Client: Which surface does my minibinder cover on its target, a DUF2703 domain-containing protein?
Target sequence: MKTLKIVWQRLVDERGKTCNRCGTTETAVEEAVQKLKRSLKELGIKVVLEKKTLRPSTFLKDPLESNRIWIAGEPIEQWLSATTNQSKCSSTCGDSDCRTVTIGGKTYEAIPAELIVKAGLLAGAQLLRGETPDACRPPAKSPEKNPGCCPSSSDCRK
Starting binder: NDDDLEKLFKKLYKKLEKNFDRIKRVFKDFDDFLKNDDDVAEILYALFDAIYDVTVKKFIKKGGYGKSDYIKERFKKIIKKIYKKYMKEFKKN

Predicted starting complex, target first:
């Protein structure tokens, strides 16, 4: 049985609490993982969630390491053809620049569960093939290159 | 040999139907959750493409069939028809 690993990393304070964005993201991640566990079981895929604590010293050096999600070892932004941006937030660690995700001109402070499910299903499809994930899976977006449309591998269907 | 080729197509169709039913079950409870048509289409294409790779390419490679391009094109057409069917069903709701 193949395993899809989802990792969510976030800063927690001394009381074990997260900021509002991370709290909203936790709810979204847990909802998405529940749905993915049921659905991907139909394809013989086990889903596991790892919640990873970011050290405060690491957060101070790189605040955008908080609220990161990896699916099958790749950043969720890669699965979604998204960009990582930032916006000011008031967190349990004071004011900082907090991670946002931009997809198609929309910016999310906390990525919604539906997009985590999308990324998980795309990663699940890649897992069925036994290949390393790549960024070339936009079949509904009329890919400009050959079908199979990997930007770095323009002939993946060939 | 026409009889062997017809048996191949029947066997491949049965495998695709079984995997198609699995994909239906994957999407059983997502209609209200995955509302963006482009997202659904991207996911369906990725799943069907993965099933094509595992099922059809293995069958063609293992069998050494001289009409492999013909088989590929027939299954691409079947996959496109199934994709259109799901998009119609999804848009109905």
């Amino acid at each position: 049985m193949k395993t899809l690993k989802i990792v969510w990393q976030r800063l927690v304070d001394e009381r074990g609490k997260t900021c509002n964005r991370c709290g909203t993201t936790e709810t979204a991640v847990e909802e998405a993982v529940q749905k993915l566990k049921r659905s991907l079981k139909e394809l013989g895929i086990k889903v596991v969630l790892e919640k990873k604590t970011l050290r405060p010293s690491t957060f101070l050096k790189d605040p955008l390491e908080s609220n990161r999600i990896w699916i099958a070892g790749e950043p969720i932004e890669q699965w979604l053809s998204a960009t990582t941006n930032q916006s000011k937030c008031s967190s349990t660690c004071g004011d900082s620049d907090c991670r946002t995700v931009t997809i198609g001109g929309k910016t999310y402070e906390a990525i919604p569960a539906e997009l985590i499910v999308k990324a998980g299903l795309l990663a699940g499809a890649q897992l069925l093939r036994g290949e390393t994930p790549d960024a070339c899976r936009p079949p509904a977006k009329s890919p400009e290159k050959n079908p199979g449309c990997c930007p770095s591998s323009s002939d993946c269907r060939k | 040999n026409d009889d062997d080729l017809e048996k191949l197509f029947k066997k491949l169709y049965k495998k695709l139907e079984k995997n198609f039913d699995r994909i239906k079950r994957v999407f059983k409870d997502f209609d209200d959750f995955l509302k963006n048509d482009d997202d659904v289409a991207e996911i369906l294409y990725a799943l069907f493409d993965a099933i094509y790779d595992v099922t059809v390419k293995k069958f063609i490679k293992k069998g050494g069939y001289g009409k492999s391009d013909y088989i590929k094109e027939r299954f691409k057409k079947i996959i496109k028809k199934i994709y259109k069917k799901y998009m119609k069903e999804f848009k109905k709701n």

Consultant: A mostly helical face. The target's L43, V117, L121, L122 and A125 form a nonpolar patch, bordered by S39 and the charged K35, E42, K118 and R129. The binder lays its first two helices across it. All structures and binding changes here are computational predictions, not observations.

Client: Each step edits the parent sequence, the best binder so far. What does E42D/I43L do?

Consultant: It brings a large predicted loss. In helix 2, the binder's E42 forms a salt bridge with target K118 and touches L122, whereas the shorter D42 holds no steady contact. L43 keeps the hold of I43 on target L121 and L122 but misses K118, and the binder moves. Loosening the grip on K118 may be the cost, though the two edits cannot be separated.

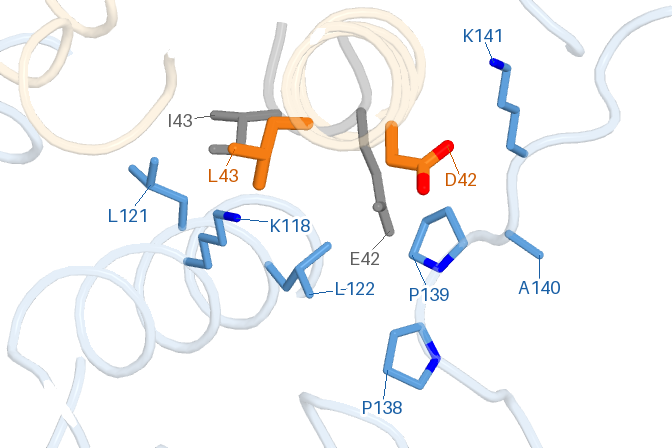
E42D/I43L near target K118, L121 and L122, with old side chains gray, new ones orange and target residues blue. Only one of the repeated predictions is pictured each time, with dashes for its possible hydrogen bonds; the text counts only contacts that most of the models share.

Client: What about L34Y/D38G?

Consultant: That ranks worse. Binder L34, in a loop, rests against target V117; Y34 instead hydrogen-bonds to the backbone of E114. Position 38 has no steady contact either way, but glycine can destabilize a helix. The binder resettles, and its R22 takes over the salt bridge to target E42 from R25. Either edit could be responsible.

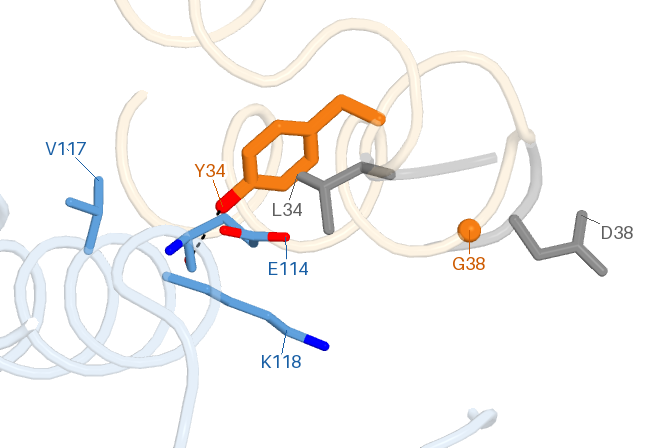
L34Y/D38G with target E114, V117 and K118.

Client: And R25M/A41R?

Consultant: The pair is predicted to diminish binding. In helix 1, R25 lies against target E42 and pairs with its charge, while neutral M25 loses touch. Binder position 41 makes no lasting contact before or after. As the binder shifts, its D49 also loses a salt bridge to target R129. The missing ion pairs are a plausible cause.

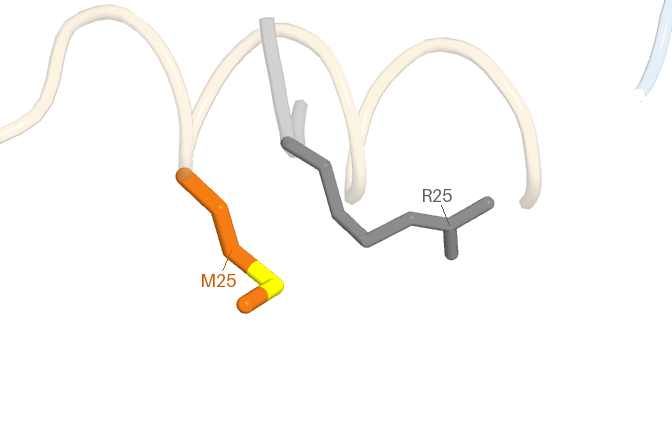
R25M, with no target residue close enough to be drawn.

Client: How does the binder fare with E42K?

Consultant: It underperforms in silico. The salt bridge to target K118 and the contact with L122 both disappear, and the binder repositions, loosening helix 1 at target E42. Lysine would repel K118, and the shorter aspartate also failed to engage it, so this site seems to need both negative charge and reach.

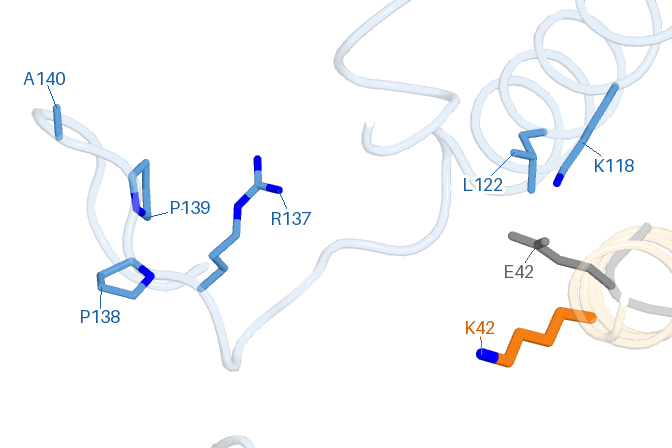
E42K with target K118 and L122.

Client: What happens with L47R?

Consultant: It is predicted to be very harmful. L47, in helix 2, sits against target A125. With arginine there, no reliable bound arrangement emerges, so new contacts cannot be described. I infer that a charge is poorly accommodated on this nonpolar patch.

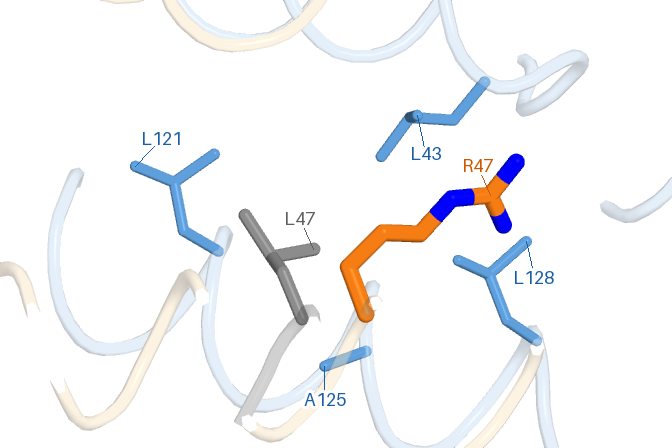
L47R, overlaid on the parent's pose, with target L43, L121, A125 and L128.

Client: And V26W?

Consultant: It ranks far worse. V26, in helix 1, nestles against target S39 and L43. Tryptophan additionally reaches L40 and L121, but the binder is displaced: its R25 no longer lies against target E42, and its L34 leaves V117. The ring is probably too bulky for the space.

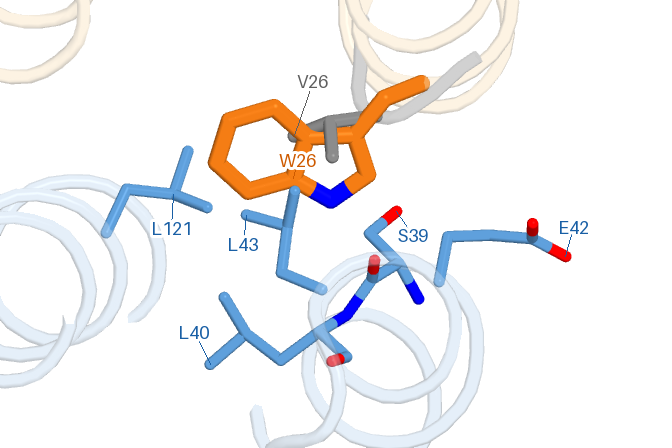
V26W with target S39, L40, L43 and L121.

Client: What does F30Y do?

Consultant: It gives a predicted gain and becomes the parent sequence. In helix 1, F30 contacts target K35, S39, V117 and L121. Tyrosine keeps those contacts and adds hydrogen bonds to S39 and the backbone of K35. Its hydroxyl appears to suit the polar edge of the patch.

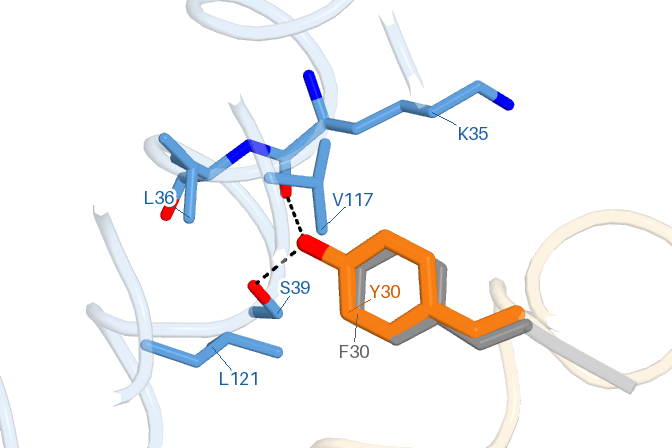
F30Y with target K35, S39, V117 and L121.

Client: What about R22K/D29N?

Consultant: Those helix 1 edits are predicted to be harmless, ranking about level, and the parent stays. R22 hydrogen-bonds to the backbone of target E42 and touches L43, whereas K22 only grazes them. D29 has a salt bridge to target R38, which N29 exchanges for contact with R38 and S39. These polar links may be dispensable, or the changes may offset each other.

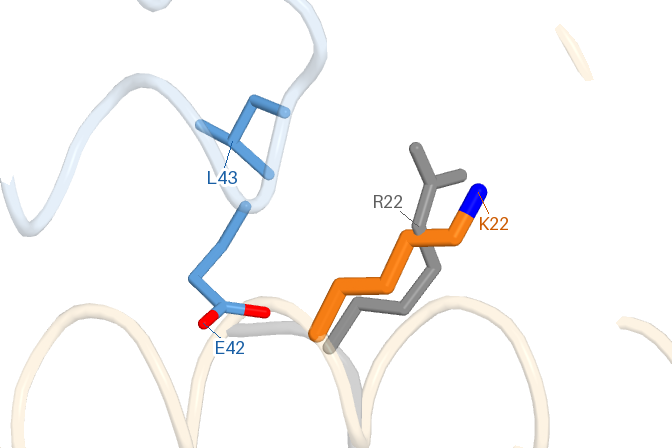
R22K with target E42 and L43.

Client: And G66Y?

Consultant: The ranking is essentially unchanged, so it is not carried forward. Position 66, in helix 3, has no steady target contact as glycine or tyrosine, which probably explains the tolerance.

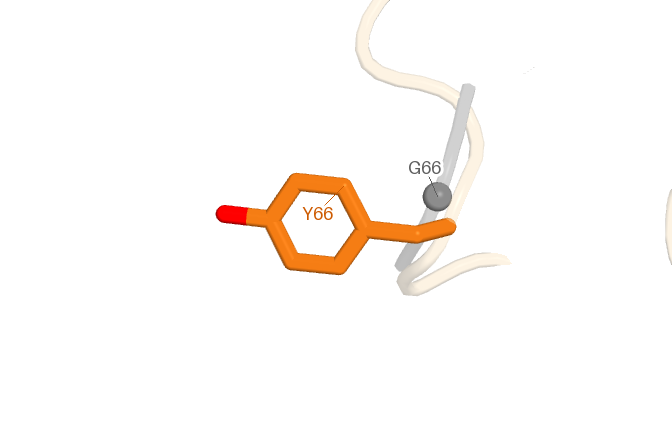
G66Y, with no target residue near enough to be drawn.

Client: How does Y30N/Y65D compare?

Consultant: It outperforms the parent in silico and replaces it. N30 gives up the ring's contacts and the bond to target K35, keeping only the hydrogen bond to S39. Nearby, binder V26 gains contact with L121 and D29 forms a backbone hydrogen bond with K35, while losing its salt bridge to R38. Binder R22 now simply leans on target E42. Loop position 65 has no steady contact in either form. Helix 1 may seat better with a smaller residue at 30, but neither edit can take sole credit.

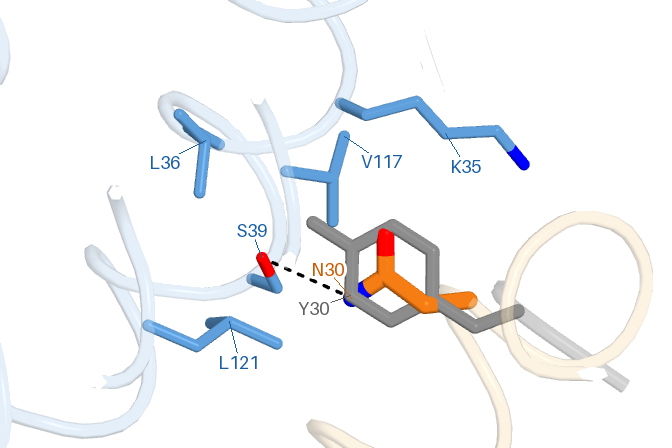
Y30N with target K35, S39, V117 and L121.

Client: What comes of R25Q?

Consultant: A large predicted loss. In this parent, R25 lies against target E42 without a steady salt bridge. Glutamine also touches E42, but binder R22 no longer does. The contacts explain little of so large a drop; a positive charge near that glutamate may matter even without a fixed pairing.

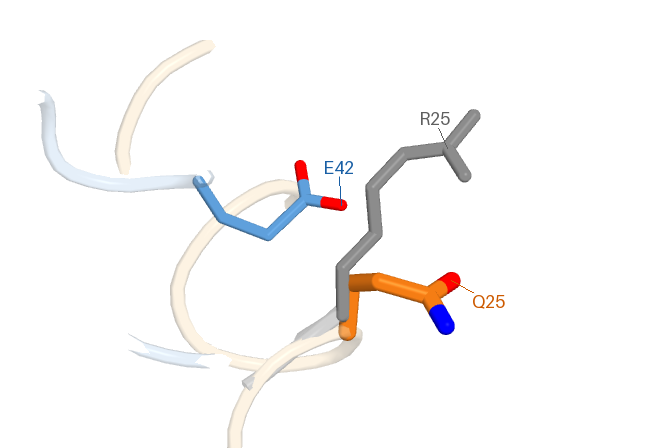
R25Q with target E42.

Client: And D53E/K57R?

Consultant: These helix 2 edits are predicted to be harmful. E53 preserves the salt bridge of D53 to target R129 and lies against it too. K57 only brushes target E131, while R57 hydrogen-bonds to the backbone of R129. Elsewhere, binder R22 lets go of target E42. The local contacts look richer, so they do not explain the result.

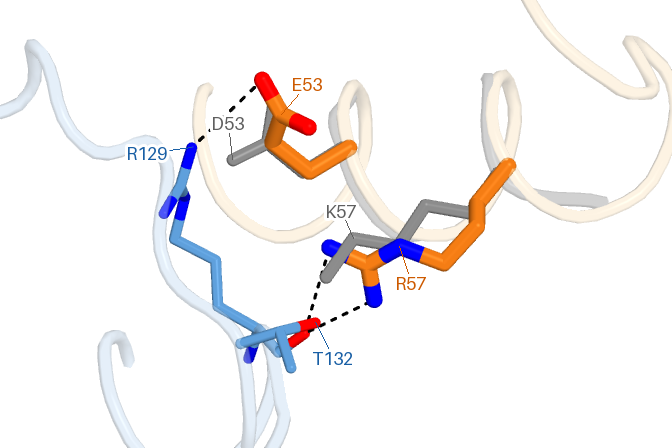
D53E/K57R with target R129 and T132.

Client: What does D21K/K67S do?

Consultant: It ranks far worse. Neither position 21 in helix 1 nor 67 in helix 3 has a steady target contact, before or after. Binder R22 again parts from target E42, which hardly accounts for the size of the change. An effect on the binder's own fold is possible.

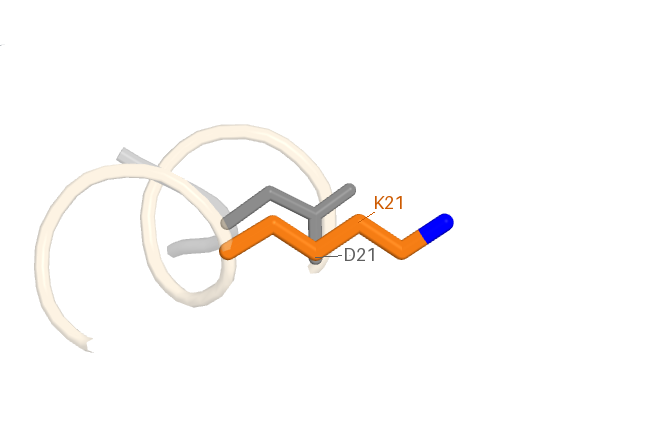
D21K, with no target residue close enough to be shown.

Client: How about L47Y?

Consultant: It is predicted to diminish binding. Where leucine meets target A125, tyrosine also reaches L43, L121, G124 and L128 and hydrogen-bonds to the backbone of L121. However, the binder shifts, pulling its V26 off L121 and its R22 off target E42. Considering arginine as well, this site seems to prefer a modest nonpolar side chain.

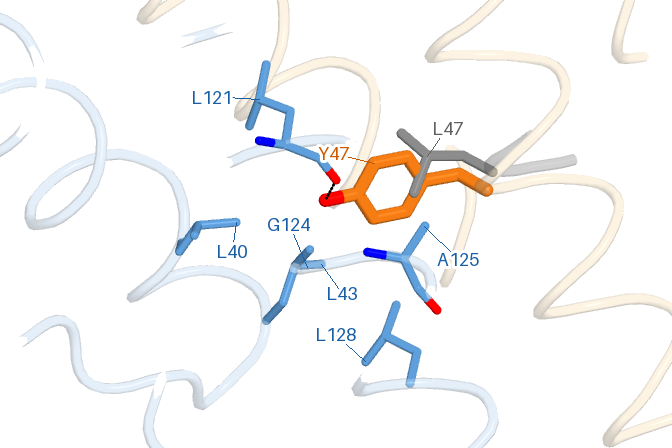
L47Y with target L43, L121, G124, A125 and L128.

Client: And R25Y?

Consultant: It underperforms badly in silico. Tyrosine still rests against target E42, though binder V26 loses its contact there. Methionine, glutamine and tyrosine all remove the positive charge at 25, which suggests that merely touching the glutamate is insufficient.

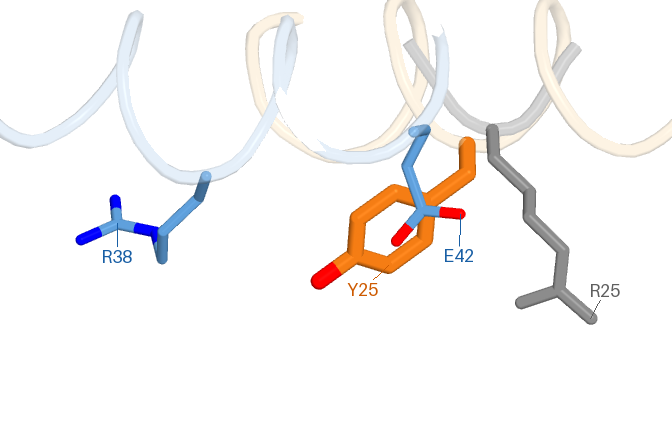
R25Y with target R38 and E42.

Client: What about F33L/D39E?

Consultant: That step is a large predicted loss. F33, in helix 1, spans target E31, K35, A113, E114 and V117, whereas leucine meets just V117 and K118. In helix 2, E39 retains the contact and salt bridge that D39 makes with K118. Helix 1 picks up some polar links, but binder D32 loses its salt bridge to target K35, and A50 leaves A125. Losing the broad ring is the likelier cause, though it is not isolated.

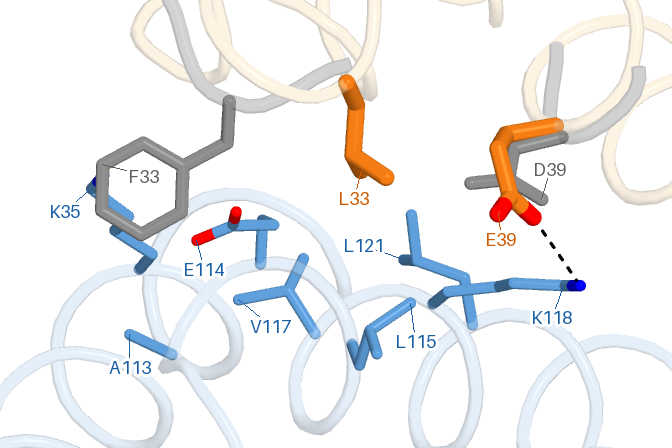
F33L/D39E with target K35, A113, E114, V117 and K118.

Client: Which design is best overall?

Consultant: The one carrying F30N/Y65D, reached by way of F30Y. It ranks far better than the start, and its interface is predicted with confidence.
Final binder: NDDDLEKLFKKLYKKLEKNFDRIKRVFKDNDDFLKNDDDVAEILYALFDAIYDVTVKKFIKKGGDGKSDYIKERFKKIIKKIYKKYMKEFKKN

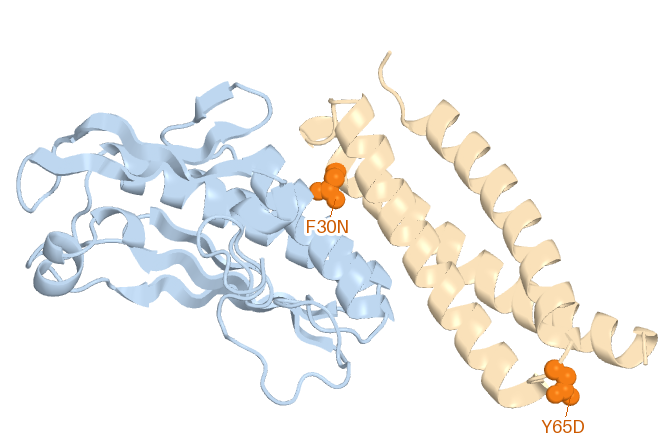
The whole final complex, with the target pale blue, the binder pale orange and side chains that differ from the start as orange spheres.

Client: So what does this target want from a binder?

Consultant: The predictions favor compact nonpolar side chains over the central patch: binder V26 against target L43 and L121, I43 against L121 and L122, and L47 and A50 against A125. Binder F33 supplies a broad ring by target K35 and V117. At binder position 30, they favor a hydrogen bond to target S39, which both tyrosine and asparagine provide.

Around the rim, they favor complementary charges: binder R25 beside target E42, binder D39 and E42 at K118, D49 and D53 at R129, and D32 at K35. The support is clearest for arginine at 25 and glutamate at 42.

They disfavor bulky rings at 26 or 47, arginine at 47, neutral replacements at 25 and charge reversal at 42. Extra contacts are no guarantee of better predicted binding, especially when they displace the binder, and positions away from the interface are not automatically safe to edit.